The target is a carrier domain-containing protein from Alphaproteobacteria, possibly just one domain of it: MTDASESQLFSFLREQVAQRTKTSADQIRMDMSLSDLGLQSIDAVLVCGEVEDRFEVEVDPAEIFQHDTLGDFARSIADRMAA

The starting binder is a 126-residue nanobody: QVQLVESGGGLVQAGGSLRLSCAASGNLPDEYLMGWYRQTPGSQRELVATIIMNSRVGAGNTNYVDSVKGRFTISGDNAKNTVYLQMSSLKPEDTAVYYCNLVIWDKVRRTVDEYWGQGTQVTVSS

Predicted structure:
Amino acid sequence: MTDASESQLFSFLREQVAQRTKTSADQIRMDMSLSDLGLQSIDAVLVCGEVEDRFEVEVDPAEIFQHDTLGDFARSIADRMAA
Amino acid sequence: QVQLVESGGGLVQAGGSLRLSCAASGNLPDEYLMGWYRQTPGSQRELVATIIMNSRVGAGNTNYVDSVKGRFTISGDNAKNTVYLQMSSLKPEDTAVYYCNLVIWDKVRRTVDEYWGQGTQVTVSS
């Protein structure tokens, strides 16, 4: 995977989470736990779908809840982009 | 459509235990997300725990809010489309109305649907 692709993923995730939690992307850190983000179940599914569409990778819609932090989720997606 | 029926709430002393149940009925896909939220008056519903339900492999990955980790356990019985919340070491701050939540998605149609139960009161006395 390239640094540009990974950077685009992280920026997109921060925007999606910020939008759905009514916060600023600047406030979204990759080490935040899922409870810290305040992301509801339906929003988590929607974010996964947006990532799948934007980056053309397969994402189980509930995957964002399967990881301890937003960063762990993002790294899982980035690994699929490198394949 | 999907219906959710919660049960198991009640009054319990601090340090005690309760087990909540939520039975889902209706047209359910092979994989869906269930969970528990709780709410006190004047506050937004707070996520408590989630579990991925899958008819092929059984109940899957779980997630918990930090304040209940080690005290609450979510589990599922896929044959009955039922999830449970085992609450132990209960504290007065756990007092709330607990709501069952279910989320269904269809990747082909790009739809997401959310369902809620009517809620069950849990009261933890000091």

The site is mostly helical. The target offers nonpolar I42, V45, L46, P61, A62 and F65, polar S35, S41 and Q66, and acidic D36, E52, D53 and D60. Numbering runs sequentially along each chain, without an antibody scheme.

Every statement about binding is inferred from predicted structures, and nothing is measured. Each variant swaps residues in the incumbent, the best binder so far, and is compared with it.

## Variant 1: CDR3

Q: Does K107F make this binder stickier to the target?

A: Yes, it is predicted to be stickier. Lysine forms a salt bridge with target E52 and a hydrogen bond to the V59 backbone. Phenylalanine instead lies against target V45, C48, G49, E52 and P61, and covering that surface plausibly outweighs the lost polar bonds. This becomes the incumbent.

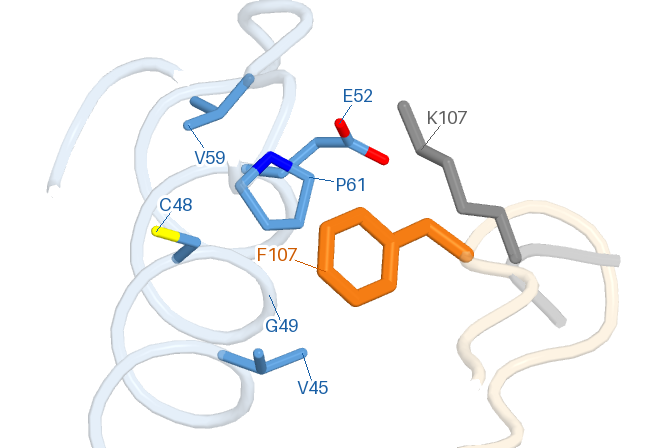
K107F, with the old side chain gray, the new one orange, and target residues including V45, E52 and P61 blue. In every panel, a dashed line is a polar contact in that particular model; only those that persist from model to model count as bonds in the text.

## Variant 2: CDR2 and CDR3

Q: Should I52F/F107M go into the affinity-maturation round?

A: No, it badly undermines predicted binding. Binder position 52 keeps target A62 but loses F65, and methionine retains only target P61 from the ring's broad patch. Either loss could be responsible. The incumbent stays.

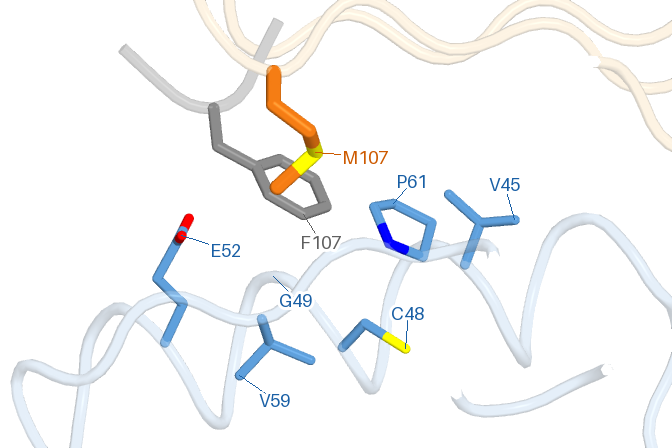
F107M beside target V45, E52 and P61.

## Variant 3: CDR3

Q: Should I prioritize F107L when choosing which binders to make?

A: No, expected binding falls steeply, and the binder cannot be placed reliably. Leucine is smaller than the ring that spans target V45 to P61, and this particular incumbent may depend on that reach. We keep phenylalanine.

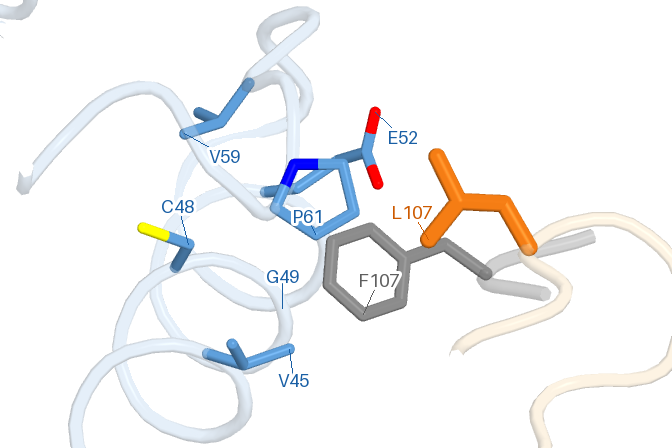
F107L near target V45, G49 and P61.

## Variant 4: CDR1 and CDR2

Q: Would L33V/I52L outcompete the incumbent for the target?

A: Yes, by the prediction it would. The shorter residue 33 leaves target S41 but holds F65, while residue 52 keeps A62 and trades F65 for Q66. Binder E31, L47 and N61 gain target A62, S35 and Q66 respectively, although binder F107 loses C48, G49 and E52. The pair seems to reseat the interface, and both swaps carry forward.

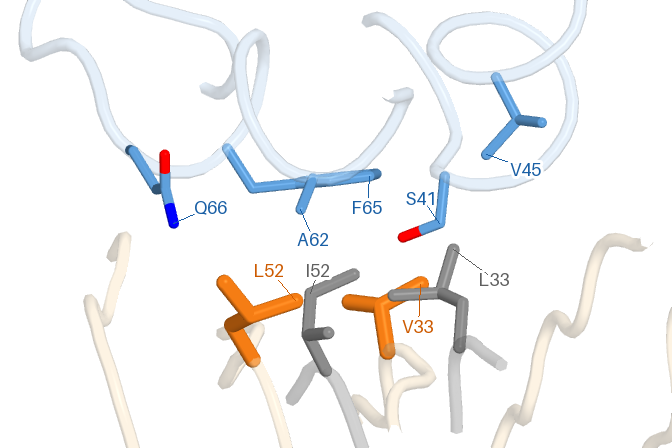
L33V/I52L with target S41, A62, F65 and Q66.

## Variant 5: CDR1

Q: How does E31K/V33L affect the thermodynamic favourability of binding?

A: Computed favourability drops sharply. Lysine turns a like-charge encounter with target D60 into a salt bridge, but loses A62. Residue 33 still meets target F65, while binder L47, L52 and W105 each lose a contact. An attractive charge pair may not repay a poorer fit. Neither swap stays.

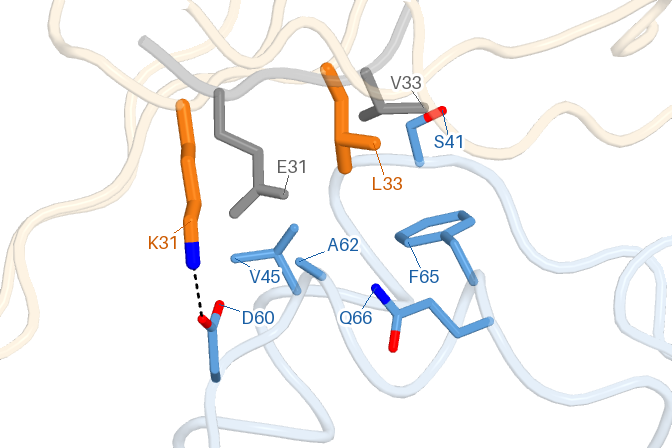
E31K/V33L near target D60, A62 and F65.

## Variant 6: CDR3

Q: Would I104V tighten or loosen the grip on the target?

A: Loosen it, in the model. Neither side chain consistently touches the target, and binder F107 even regains target C48 and G49, so contacts do not explain this. Isoleucine, which we keep, may support the loop's shape.

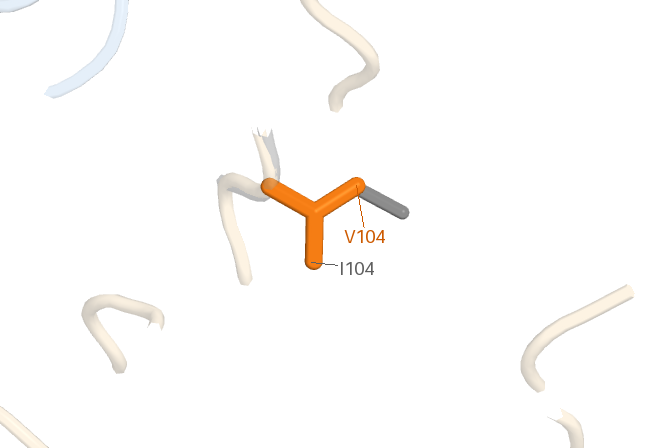
I104V, with no target residue close enough to draw.

## Variant 7: CDR2 and CDR3

Q: Does V57R/F107L make the binder stickier?

A: Yes, stickier by prediction. Arginine grazes target Q66, where valine has no lasting contact. Phenylalanine by now rests only against target P61, and leucine does the same. That may be why a swap that hurts in variant 3 is acceptable here, though the contacts hardly explain a gain. Together they make the new incumbent.

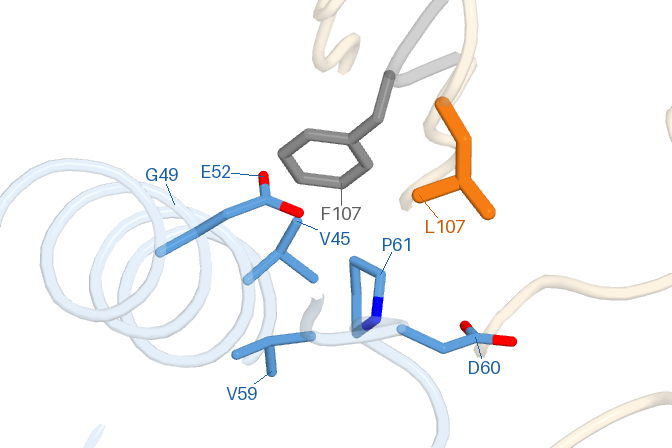
F107L beside target V59, D60 and P61.

## Variant 8: CDR1 and CDR2

Q: Does E31T/S55R belong in the affinity-maturation round?

A: It is optional, since predicted binding is about the same. Threonine removes the negative charge near target D60 but only brushes A62, and residue 55 stays clear of the target either way. Relieving that repulsion brings no evident benefit. The incumbent stands.

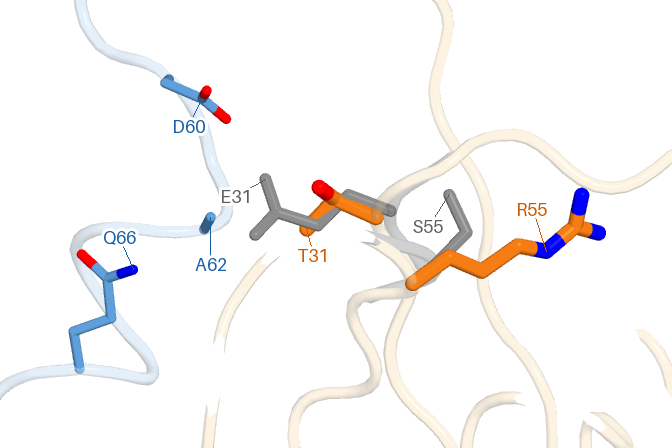
E31T/S55R with target D60, A62 and Q66.

## Variant 9: CDR3

Q: Should I put R110L high on the list to make?

A: No, expected binding falls a long way, and no dependable docking emerges. Arginine forms salt bridges with target E52 and D53, which leucine cannot do. This acidic patch seems to need a positive partner, so arginine stays.

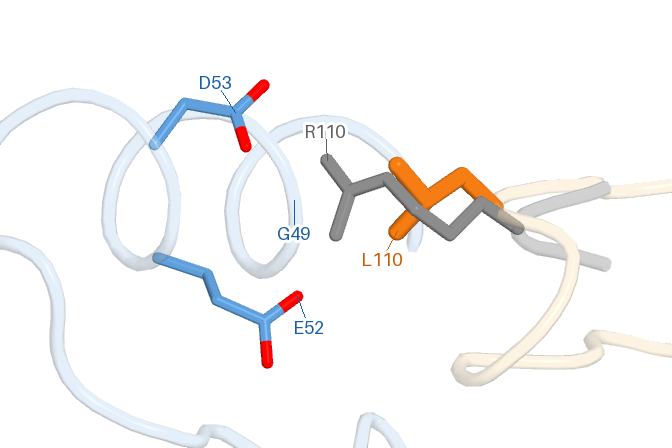
R110L laid onto the earlier design's pose, near target E52 and D53.

## Variant 10: CDR3

Q: Would N101K beat the incumbent to the target?

A: No, it is predicted to lose heavily. Asparagine lightly touches target S41, whereas with lysine the binder docks differently and just reaches target D68. A long, charged side chain may not fit the original arrangement. We drop it.

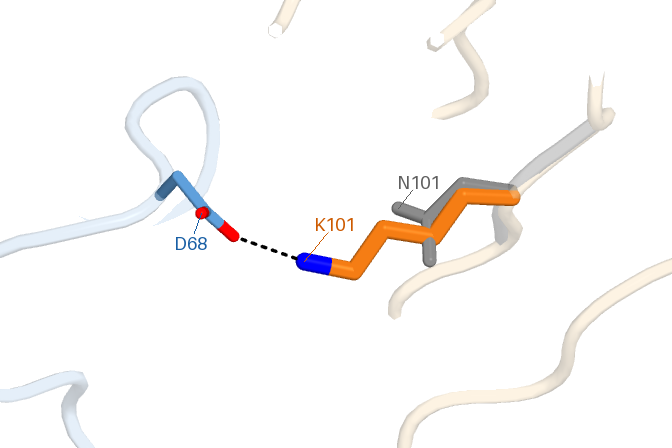
N101K near target D68, with the old binder laid onto the new pose.

## Variant 11: CDR1 and CDR3

Q: What does E31I/E114D do to the favourability of binding?

A: It goes down, as computed. Isoleucine removes the charge near target D60 but weakens the touch on A62. Aspartate still meets target I42, with a shorter chain. Thinner packing at either place could be the cause, and neither swap is kept.

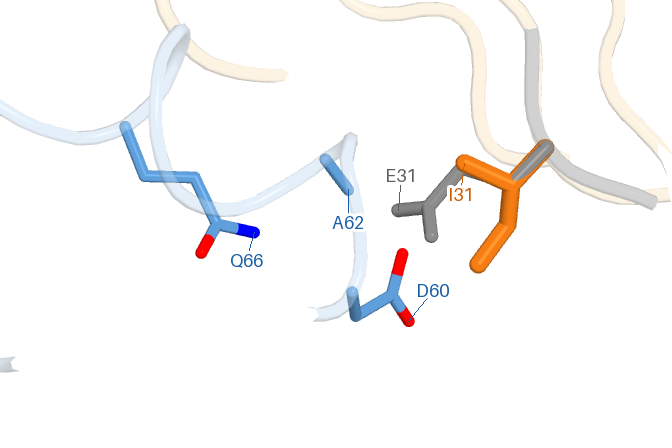
E31I near target D60, A62 and Q66.

## Variant 12: CDR2 and CDR3

Q: Would R57N/R110K tighten or loosen the grip?

A: Neither, the model suggests. Asparagine gives up a faint contact with target Q66, and lysine keeps the salt bridge to target E52 while losing D53. Neither arginine looks indispensable, but the incumbent holds.

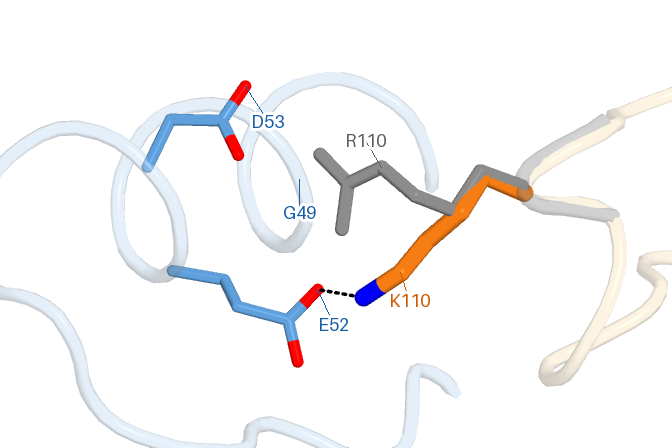
R110K beside target E52 and D53.

## Variant 13: CDR3

Q: Is the binder stickier with R110K/E114Y?

A: No, it is predicted to be far less sticky, with no trustworthy placement. The incumbent uses these positions to meet target E52, D53 and I42. Since lysine is tolerated in variant 12, suspicion falls on the bulky tyrosine replacing glutamate against I42. Both are discarded.

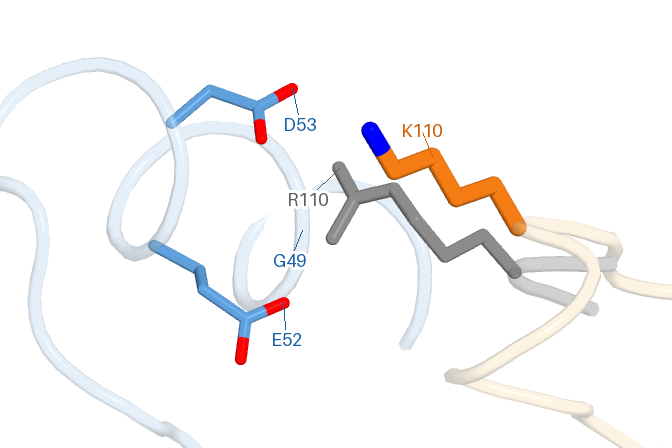
R110K laid onto the earlier design's pose, near target E52 and D53.

## Variant 14: CDR1 and CDR3

Q: Should V33W/R110Y enter affinity maturation?

A: No, modelled binding suffers greatly, and the docking becomes uncertain. Tryptophan may crowd target F65 where valine fits, and tyrosine removes the charge facing target E52 and D53. Either might suffice, and we keep neither.

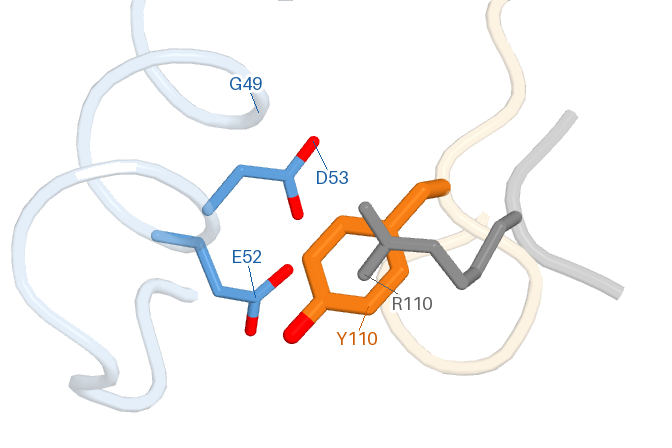
R110Y laid onto the earlier design's pose, near target G49, E52 and D53.

## Variant 15: CDR2 and CDR3

Q: Does L52Y/V112F deserve priority?

A: No, expected binding plunges, and the model finds no convincing complex. Leucine sits against target A62 and Q66, and valine against I42, V45 and L46. Rings may overfill one or both spaces. The incumbent remains.

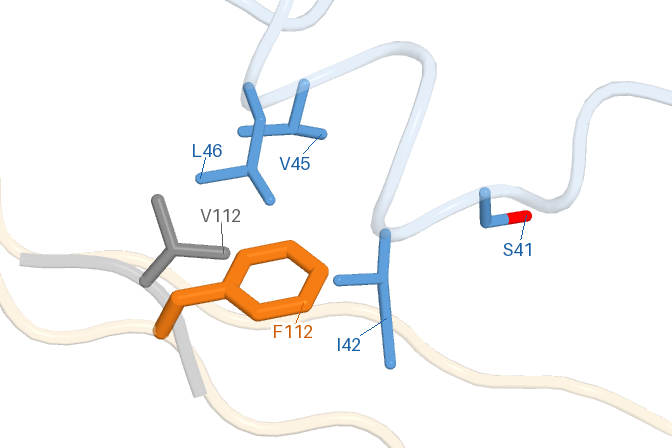
V112F near target I42, V45 and L46.

## Variant 16: CDR3

Q: Would R110K alone outcompete the incumbent?

A: Plausibly not, as they are evenly matched in prediction. Lysine again pairs with target E52 without D53, so one salt bridge appears sufficient. This also strengthens the case against tyrosine in variant 13. Arginine stays.

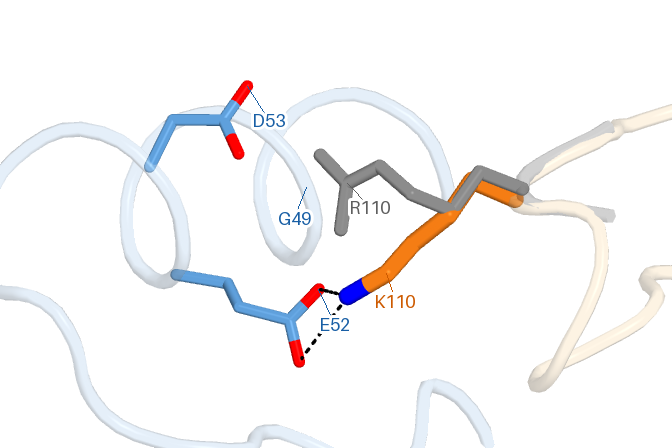
R110K with target G49, E52 and D53.

## Variant 17: CDR3

Q: How does L107V affect the favourability of binding?

A: Computed favourability is essentially unchanged. Valine touches target P61 as leucine does, though binder V103 loses target V45. A small nonpolar side chain seems enough in this setting. The incumbent keeps leucine.

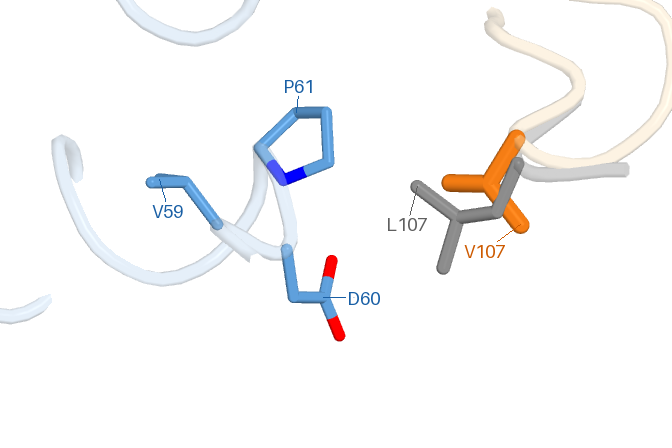
L107V beside target V59, D60 and P61.

## Variant 18: CDR3

Q: Would V112L tighten or loosen the grip?

A: Loosen it greatly, by prediction. Leucine meets the same target I42, V45 and L46, and binder V103 loses V45, but that loss is harmless in variant 17. The contacts leave the drop unexplained, though valine's compact shape may fit these helical residues better. We keep valine.

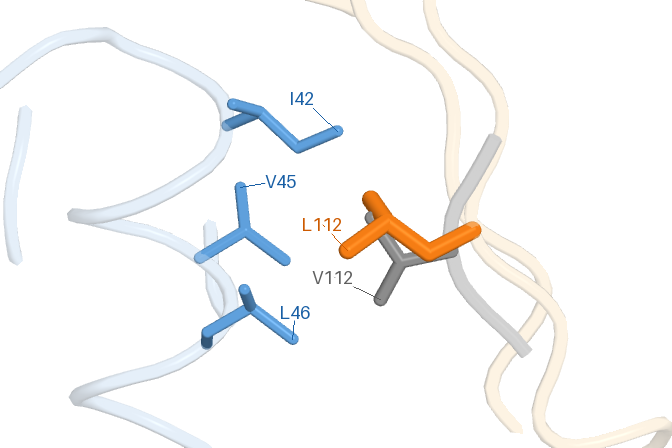
V112L against target I42, V45 and L46.

## What this target wants

The best design is variant 7, carrying L33V/I52L/V57R/K107L relative to the start. Its predicted binding is far better, and its interface is modelled with confidence.

Its sequence is: QVQLVESGGGLVQAGGSLRLSCAASGNLPDEYVMGWYRQTPGSQRELVATILMNSRRGAGNTNYVDSVKGRFTISGDNAKNTVYLQMSSLKPEDTAVYYCNLVIWDLVRRTVDEYWGQGTQVTVSS

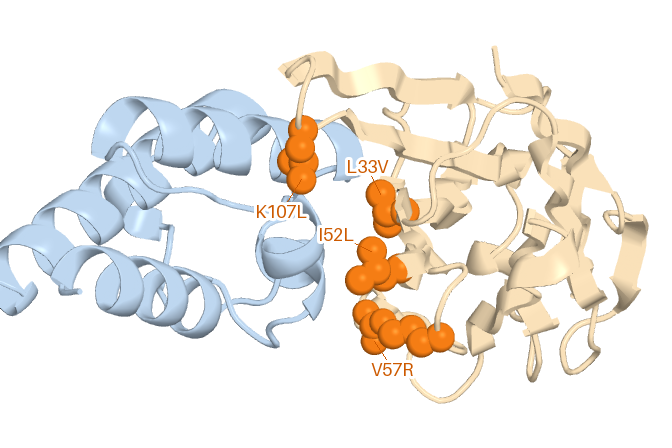
The final complex, with the target pale blue, the binder pale orange and the changed side chains as orange spheres.

The predictions favor a closely fitted nonpolar core. Binder V103, W105 and V112 together cover target I42, V45, L46, P61 and A62, with valine strongly preferred to leucine at 112. Binder V33 and L52, favored as a pair, meet target F65, A62 and Q66. Binder position 107 needs only leucine or valine against target P61 in the final setting, although an earlier setting favors phenylalanine.

Around that core, the predictions favor arginine or lysine at binder 110, facing the target's E52 and D53, and keeping binder N101, I104 and E114. Binder Y37 and N61 hydrogen-bond to target S41 and Q66, though neither is tested by a swap.

They disfavor losing the charge at 110 and adding bulk at 112. Aromatic rings at binder 33, 52 and 114 also look risky, though each is tried only alongside another swap. No variant that relieves the like-charge pairing of binder E31 with target D60 improves predicted binding, so fit there may matter more than charge.